# Nanobody mutations at the interface with TonB

The target is the energy transducer TonB from Mesorhizobium.

Target sequence: MADEKRGTADGEDRSAQAASKGKRQKEAGTAAEDNYRGDVFRKLGSVNRTLPPSLQLAARNNAVVTFVIGRKGNINELRILETSGSAAFDQAALGIVRKAAPFPPIPPQAANANLEFETEIGPF

Starting nanobody, numbered sequentially like the target: EVQLVESGGGLVQAGESLRLSCAASGSTSDIPFSGWYRQPPGKQREGVAAIDDEDDDYYAESVKGRFAISKANAKNTVYLQMNSLRPEDTAVYYCKVDSPDNSYWGQGTQVTVSS

Modelled complex:
């Protein structure tokens, strides 16, 4: 699956999902980061994501939401990257990510203090 | 696992009616959303109608007053009654069912409305 704005290509979190080369410490940080990303997506999957049927019917596409989680599990950024075609649906999609917050803290073993995420939300 | 089979599509003239059926099988308990989507030629799939687990029905603006969704829980079947059909209703129609954990889609049934 992904920590990239354009979605994922080279790994995992790239979905349920993100291996590194290099120093031992970087490899450990990569594994911790991958596990954390899985935890974030499991938490997103655990919130009630059922939107009112009228909003579901209004969407022409899934919304793509991008967000940044800080060290304490807080949301630092949250915005629509690709619109569903419905402003009302897009606002509800942002609400789903907010509903999942606060996320677990980023583990101290992870190299980055802020992690970027991208997820699709929608009926399709 | 839920499997969905749509039926009832076909070729009709404008102004006529069709009734689509979507039979669900498998683990069909706790279905909070059942609905119909359609994909017109060369366009993206769009929502048409939905019915929730409290039997409230919802419609896209383009079909309000012409289409009616219903369900028969004893048969695990969702219906779409399509009246006063227009050429712009031509599409592949898909049934969608949501369980708490997953969304399921039928394979689609073609509806063609000639002028």
């Amino acid at each position: 699956m992904a920590d990239e704005k354009r979605g994922t290509a080279d790994g995992e979190d790239r979905s349920a999902q993100a291996a590194s080369k290099g120093k031992r410490q970087k490899e450990a940080g990569t594994a911790a980061e991958d596990n954390y990303r899985g935890d974030v997506f499991r938490k997103l999957g655990s919130v009630n994501r059922t939107l009112p049927p009228s909003l579901q019917l209004a969407a022409r596409n899934n919304a793509v939401v991008t967000f940044v989680i800080g060290r304490k599990g807080n949301i630092n950024e949250l915005r629509i990257l690709e619109t569903s075609g419905s402003a009302a649906f897009d606002q509800a999609a942002l609400g789903i990510v907010r509903k999942a917050a606060p996320f677990p803290p980023i583990p101290p073993q992870a190299a980055n203090a802020n992690l970027e995420f991208e997820t699709e939300i929608g009926p399709f | 696992e839920v499997q969905l089979v749509e039926s009832g599509g076909g070729l009709v003239q404008a102004g006529e009616s069709l009734r689509l059926s979507c039979a669900a099988s498998g683990s069909t308990s706790d279905i909070p959303f059942s609905g119909w989507y359609r994909q017109p030629p060369g366009k993206q799939r769009e929502g048409v109608a939905a019915i929730d687990d409290e039997d409230d029905d919802y419609y896209a603006e383009s079909v309000k007053g012409r289409f009616a969704i219903s369900k028969a829980n004893a048969k695990n079947t969702v219906y779409l009654q399509m009246n006063s059909l227009r050429p712009e209703d031509t599409a592949v129609y898909y049934c969608k069912v949501d369980s708490p954990d997953n969304s399921y889609w039928g394979q689609g049934t073609q509806v063609t409305v000639s002028s």

All structures and effects described here come from computational prediction of the interface, not from measurement.

## F33M + D101L

Binder F33, in CDR1, rests against target P53 and Q56, while D101, in CDR3, has no stable partner. With F33M + D101L, the modelled complex seems more tightly bound, and this design becomes the baseline.

M33 keeps the same partners, and L101 meets target S46 and V47. Binder P32 reaches target T50, and binder P100 forms a backbone hydrogen bond with target R49, although the salt bridge from binder E46 to target R60 is lost. Replacing an idle charge with a hydrophobic contact plausibly helps, but neither mutation is tested alone.

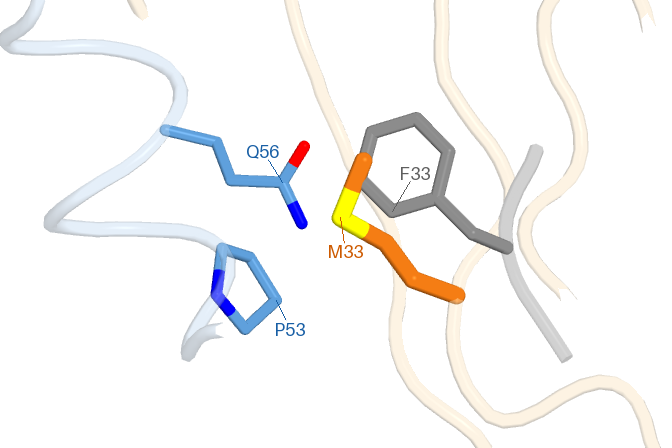
F33M beside target P53 and Q56, with the old side chain gray, the new one orange and target residues blue. Dashes in these pictures mark polar contacts in a single prediction; the text counts only contacts that most of the models share.

## K96V

Binder K96, in CDR3, hydrogen-bonds to target Q56 and the backbone of P123. If K96V is applied, predicted binding drops sharply.

No reliable binding arrangement emerges. Valine is short and has no side-chain donor, which suggests that lysine's reach and amino group help anchor the binder.

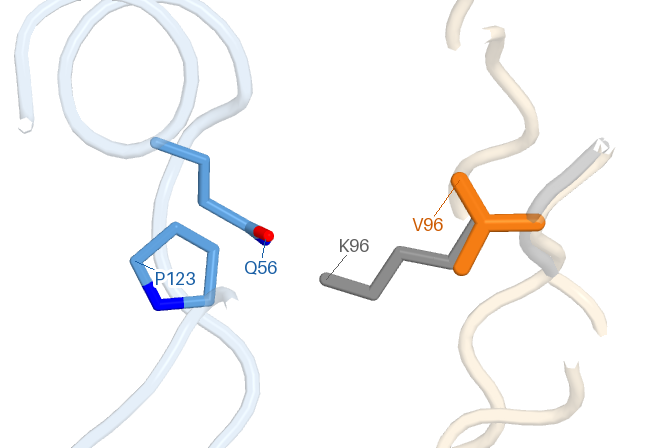
K96V overlaid on the baseline pose, with target Q56 and P123.

## D52E + Y58Q + K96N + L101M

In CDR2, binder D52 grazes target P53 and Y58 lies against it. Binder K96 bonds to target Q56 and P123, and L101 contacts S46 and V47. For predicted binding, this combination is highly detrimental.

The binder cannot be placed with confidence. Shortening K96 is a likely contributor, given the K96V result, but the other mutations may add to the loss.

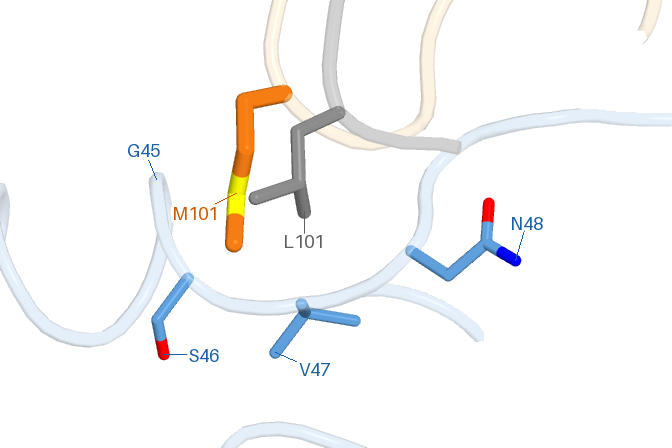
L101M with target G45, S46, V47 and N48.

## M33I

Binder M33 touches target P53 and Q56. Here M33I raises predicted binding and joins the baseline.

I33 contacts target T50 and P53, while binder P32 leaves T50. Framework Y37 gains a hydrogen bond to target Q56. The shorter, branched side chain may fit this patch more neatly and free Q56 for a polar partner.

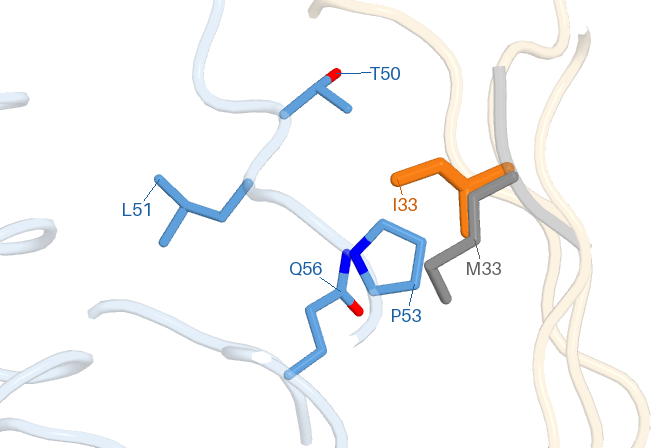
M33I with target T50, L51, P53 and Q56.

## D53E + D98Q + P100G + N102L

Binder D53 and N102 have no lasting contacts. In CDR3, D98 hydrogen-bonds to target Q56, and P100 sits against target N48 while bonding to the R49 backbone. Introducing these mutations raises the predicted affinity, and all four enter the baseline.

The binder repositions. Its G100 backbone hydrogen-bonds to target N48, and L101 and L102 both reach target F41, with L101 also covering L44, G45 and N48. Binder Y37 exchanges its bond to target Q56 for contact with P123, and A50 meets target L57. Q98 makes only glancing contacts, E53 stays unengaged, and I33 leaves target T50 and P53. Glycine may let CDR3 lay its leucines against the target helix, although the individual effects cannot be separated.

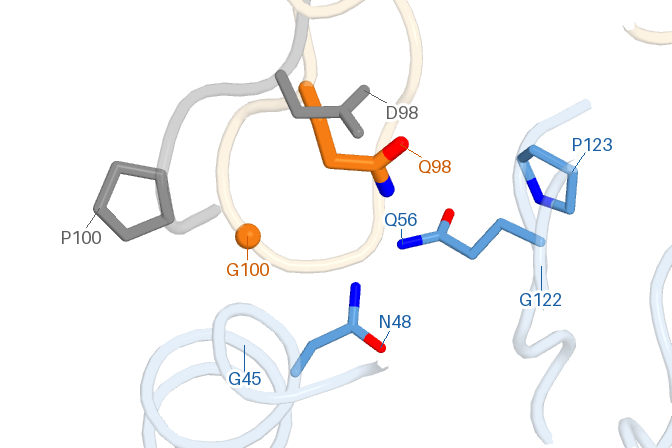
P100G and D98Q with target G45, N48, Q56, G122 and P123, the earlier binder overlaid on the new pose.

## E53S + E54D + D57P + Q98R

Binder E53, E54 and D57, in CDR2, make no persistent contacts, and Q98 brushes target N48, Q56, G122 and P123. With these mutations, the modelled complex seems much more loosely bound.

R98 brushes the same residues and the CDR2 positions stay unengaged, so the contacts do not explain the loss.

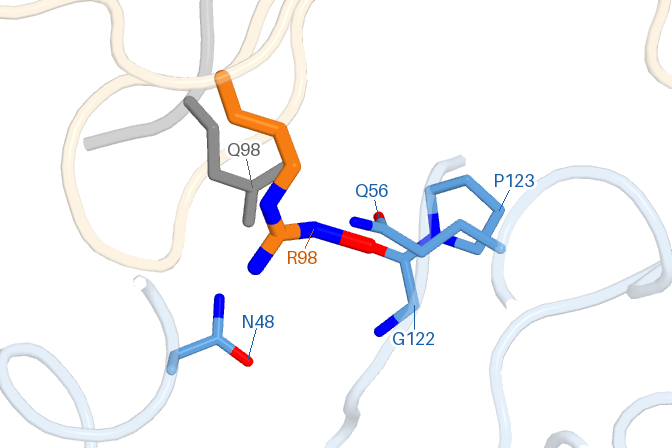
Q98R with target N48, Q56, G122 and P123.

## Y59L + K96I + G100N + S103V

Binder Y59 lightly touches target L57. Binder K96 and S103 each hydrogen-bond to the target P123 backbone, and the G100 backbone bonds to target N48. If this set is applied, predicted binding falls steeply.

The model finds no dependable pose. Isoleucine and valine side chains cannot donate hydrogen bonds to P123, a plausible cause that agrees with the earlier K96 mutations.

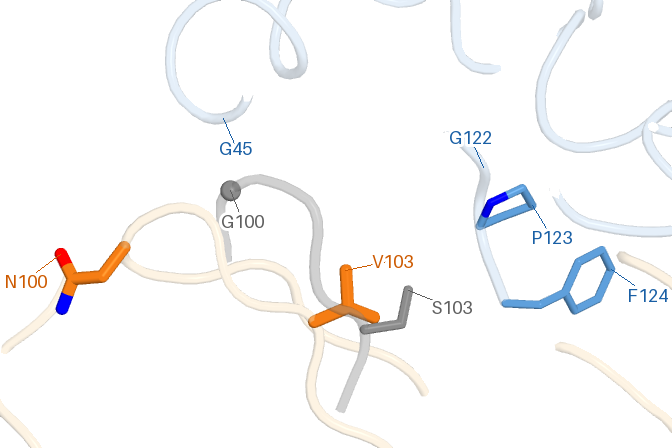
S103V and G100N overlaid on the baseline pose, with target G45, G122, P123 and F124.

## L101K + S103G

Binder L101 lies against target F41, L44, G45 and N48, and S103 bonds to the P123 backbone. For predicted binding, L101K + S103G is strongly detrimental.

The binder shifts, and K101 hydrogen-bonds to the target G45 backbone. G103 has no stable contact, and G100 loses its bond to target N48. The new polar contact probably cannot replace both leucine's packing and serine's hydroxyl.

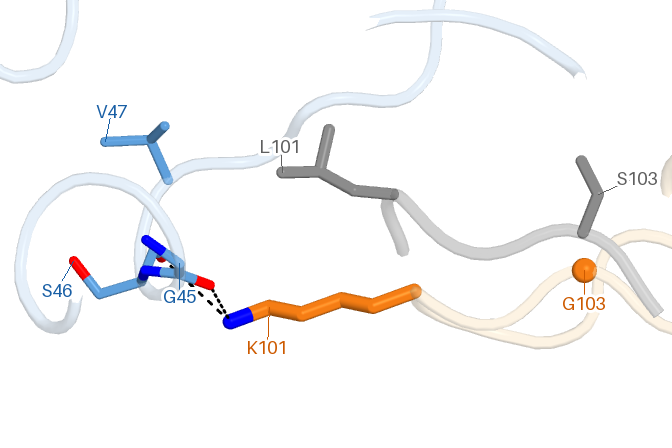
L101K and S103G with target G45, S46 and V47, the baseline binder overlaid on the new pose.

## Y58R + Y59H + G100H + L101M

Binder Y58 rests on target P53 and S54, Y59 grazes L57, and G100 and L101 engage the helix around target N48. Here the mutations greatly lower predicted binding.

The placement of the binder becomes uncertain. CDR2 and CDR3 contacts are altered together, so the loss cannot be assigned to either loop.

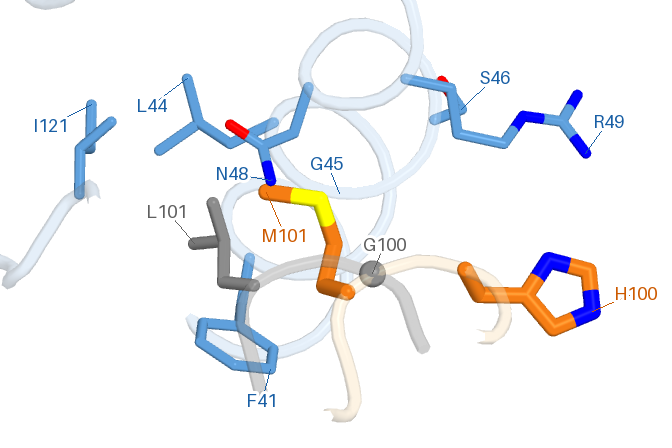
L101M and G100H overlaid on the baseline pose, with target residues including F41, L44, G45 and N48.

## Y59I + G100F

Binder Y59 skims target L57, and G100 bonds through its backbone to target N48. Introducing Y59I + G100F lowers the predicted affinity substantially.

I59 still skims L57, while F100 only brushes target N48, R49 and T50. In the shifted pose, binder L101 leaves target L44 and S103 loses its bond to P123. The bulky ring may push CDR3 out of position.

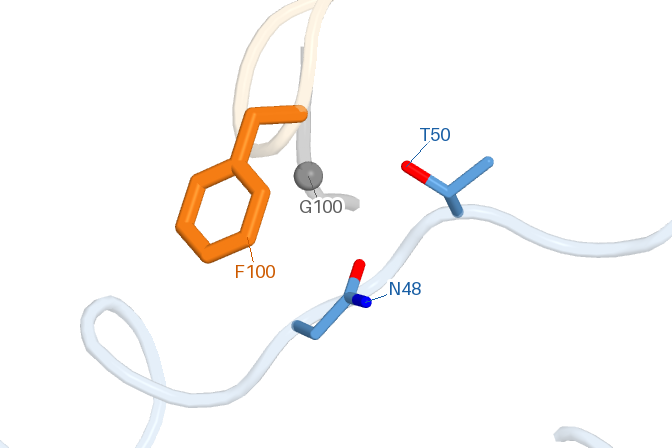
G100F with target N48 and T50, the baseline binder overlaid on the new pose.

## P32D + L101F

Binder P32, in CDR1, has no regular partner, and L101 covers target F41, L44, G45 and N48. With P32D + L101F, the modelled complex seems far more loosely bound.

The pose changes, D32 forms a salt bridge with target R49, and binder K96 settles against target P123. F101 keeps target L44, G45 and N48 but trades F41 for D10 and G11. Phenylalanine may fit leucine's site poorly, though removing the proline could also matter.

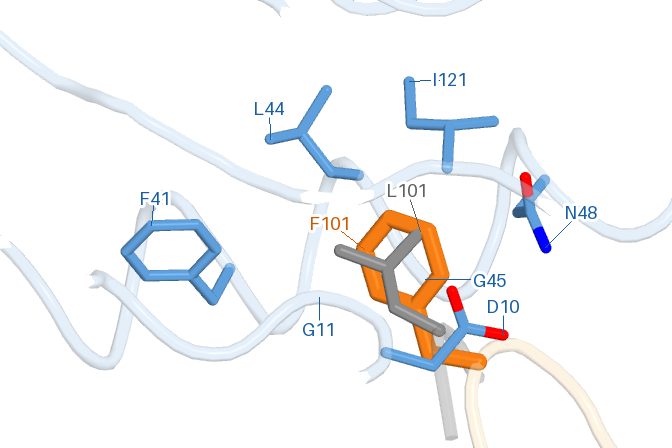
L101F with target D10, G11, F41, L44, G45, N48 and I121.

## Y58R + Y59R + L101V + S103G

Binder Y58 and Y59 face target P53, S54 and L57, L101 sits on the F41 helix, and S103 bonds to P123. If these mutations are applied, predicted binding goes down markedly.

No convincing pose is obtained. Losing aromatic surface, leucine's reach and a hydroxyl together probably weakens several parts of the interface.

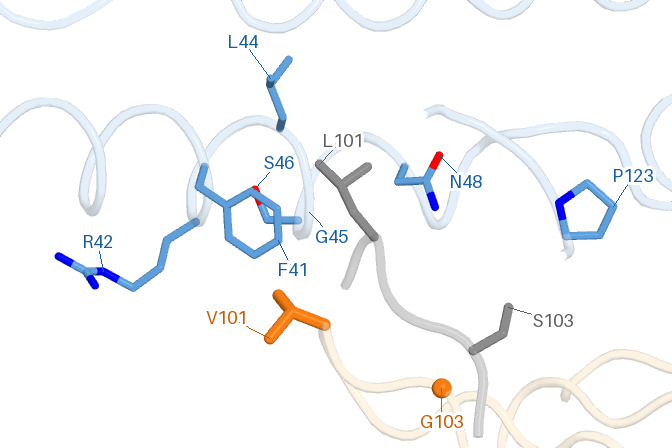
L101V and S103G overlaid on the baseline pose, with target residues including F41, L44, N48 and P123.

## D52E + L101S

Binder D52 is at the edge of target P53, and L101 contacts target F41, L44, G45 and N48. For predicted binding, D52E + L101S is very detrimental.

The binder moves, E52 lies against P53, and K96 gains a bond to target Q56. S101 makes no lasting contact, and binder G100 and S103 lose their hydrogen bonds. Serine is probably too small and polar to hold CDR3 against the helix.

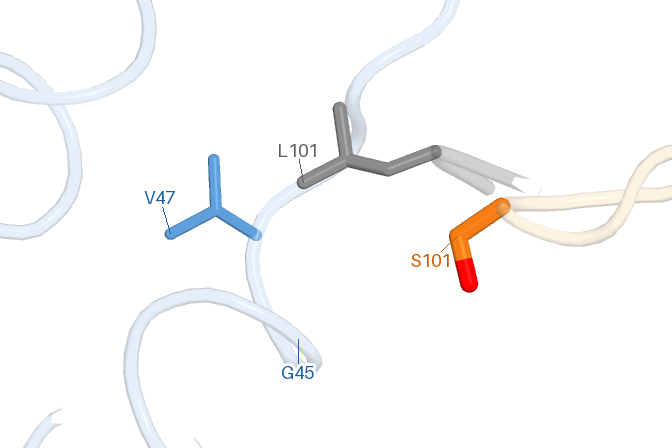
L101S with target G45 and V47, the baseline binder overlaid on the new pose.

## Y58E + G100T

Binder Y58 contacts target P53 and S54, and G100 bonds to target N48. Here Y58E + G100T sharply lowers predicted binding.

In an altered pose, E58 touches target P53, S54 and L57, and binder A50 and D52 also meet P53. T100 forms a backbone bond with target R49 instead, and binder L101 loses target G45. A charge beside nonpolar residues and a displaced CDR3 may both be costly.

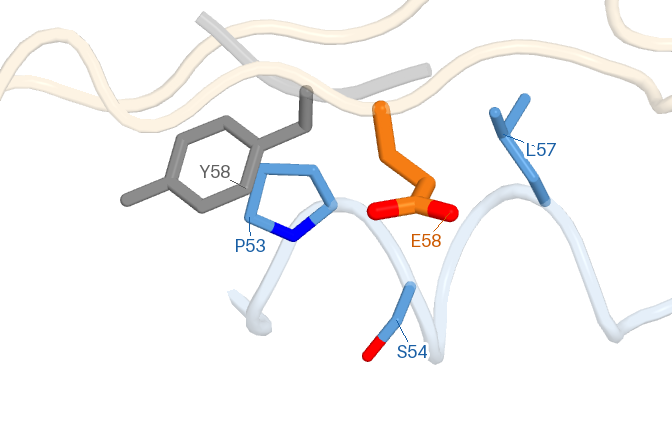
Y58E with target P53, S54 and L57.

## G100D + L101R

Binder G100 bonds to target N48, and L101 lies along target F41, L44, G45 and N48. Introducing G100D + L101R greatly reduces the predicted affinity.

D100 is unengaged, R101 bonds to the target S46 backbone, and S103 loses its bond to P123. Binder E46 regains its salt bridge with target R60, and K96 bonds to Q56. These polar gains apparently do not offset the lost packing on the helix.

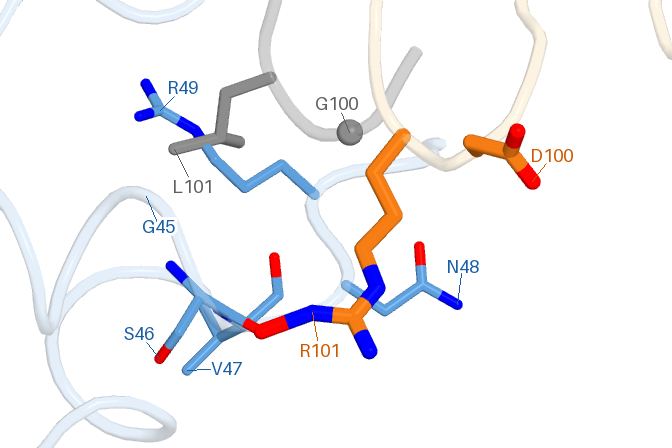
L101R and G100D with target G45, S46, V47, N48 and R49.

## Y58V + S103N

Binder Y58 rests on target P53 and S54, and S103 bonds to the P123 backbone. With Y58V + S103N, the modelled complex seems much less tightly bound.

V58 contacts target P53, S54 and L57. N103 touches P123 but bonds to the target G122 backbone. Binder D52, K96 and Q98 also gain contacts, so the contact pattern offers no clear explanation.

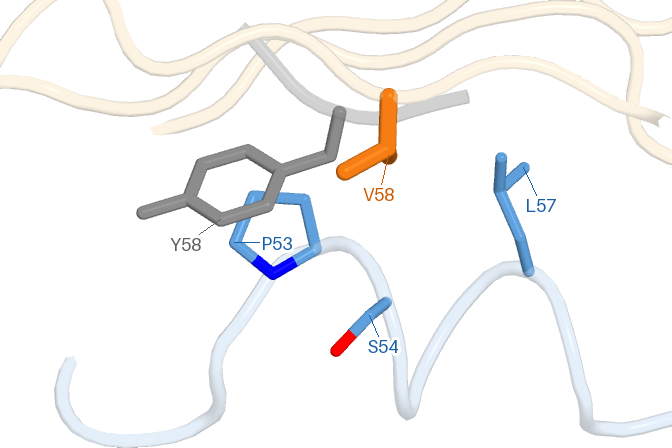
Y58V with target P53, S54 and L57.

## D52W

Binder D52 makes only marginal contact with target P53. If D52W is applied, predicted binding drops steeply.

The binder has no well-defined placement. This position may lack room for an indole ring, or the aspartate may support the shape of CDR2.

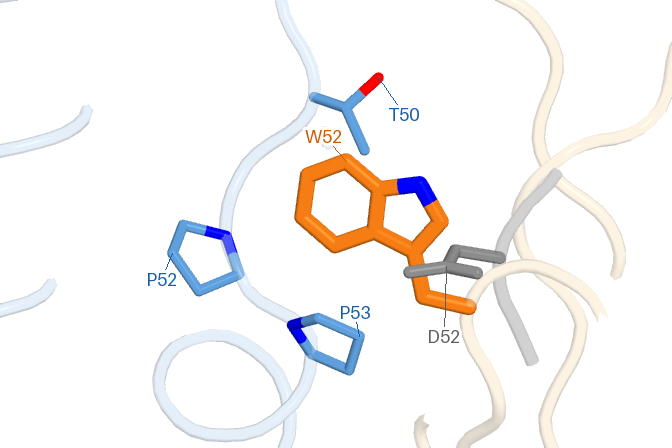
D52W with target T50, P52 and P53.

## Q98H

Binder Q98 lightly touches target N48, Q56, G122 and P123. For predicted binding, Q98H is strongly detrimental.

H98 brushes only N48 and G122. Binder K96 gains a bond to target Q56, but L101 loses target F41. The ring may disturb how CDR3 sits, suggesting that even a lightly engaged position can influence its neighbors.

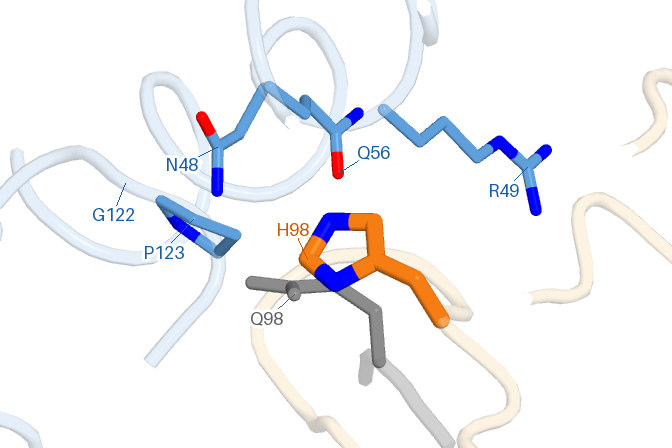
Q98H with target N48, R49, Q56, G122 and P123.

## L101V

Binder L101 fits against target F41, L44, G45 and N48. Here L101V lowers predicted binding by a wide margin.

The binder shifts, and V101 only grazes target A9, D10, G45 and V47. Binder G100 and S103 lose their hydrogen bonds, while K96 and Q98 bond to target Q56. Because valine is also hydrophobic, this single mutation suggests that leucine's length and shape matter.

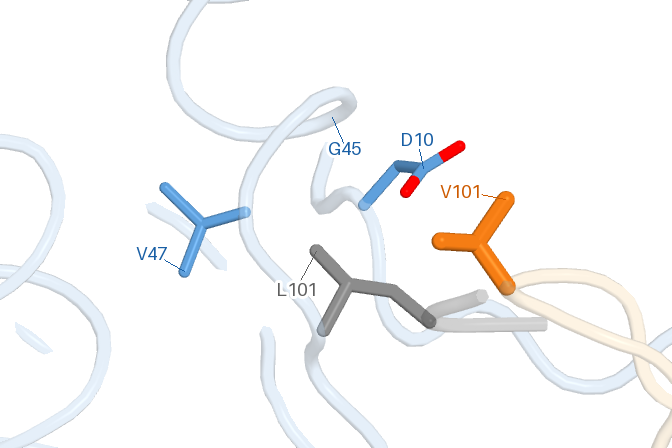
L101V with target D10, G45 and V47, the baseline binder overlaid on the new pose.

## Final design

The best design carries F33I + D53E + D98Q + P100G + D101L + N102L. It is predicted to bind far better than the starting nanobody, with a confidently modelled interface.

Final sequence: EVQLVESGGGLVQAGESLRLSCAASGSTSDIPISGWYRQPPGKQREGVAAIDEEDDDYYAESVKGRFAISKANAKNTVYLQMNSLRPEDTAVYYCKVQSGLLSYWGQGTQVTVSS

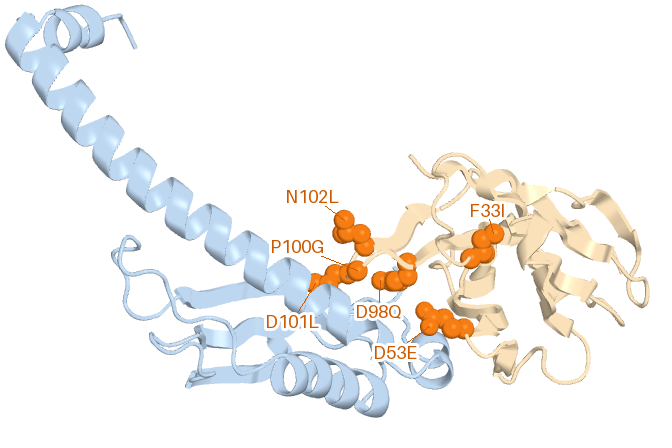
The final complex, with the target pale blue, the binder pale orange and side chains that differ from the start as orange spheres.

## What the predictions favor against TonB

The predictions favor hydrophobic CDR3 side chains on the target helix spanning F41 to N48. Leucine suits binder position 101, with L102 adding contact to F41, and glycine at 100 bonds through its backbone to N48. The target P123 backbone calls for hydrogen-bond donors, supplied by binder K96 and S103. Single mutations support K96, L101, D52 and Q98 directly, whereas the evidence for G100, L102, S103 and Y58 comes from combinations.

Around this core, binder Y37, R45 and W105 enclose the target's terminal P123 and F124, and binder Q44 bonds to target N61. These framework positions are never varied. Binder Y58 covers target P53 and S54, and binder A50 meets target L57.

The predictions disfavor removing the lysine at binder 96, shortening or charging 101, enlarging 100, and placing tryptophan at 52 or histidine at 98. Extra salt bridges or hydrogen bonds do not rescue the modelled binding of any design in which CDR3 loses part of its hold on the helix.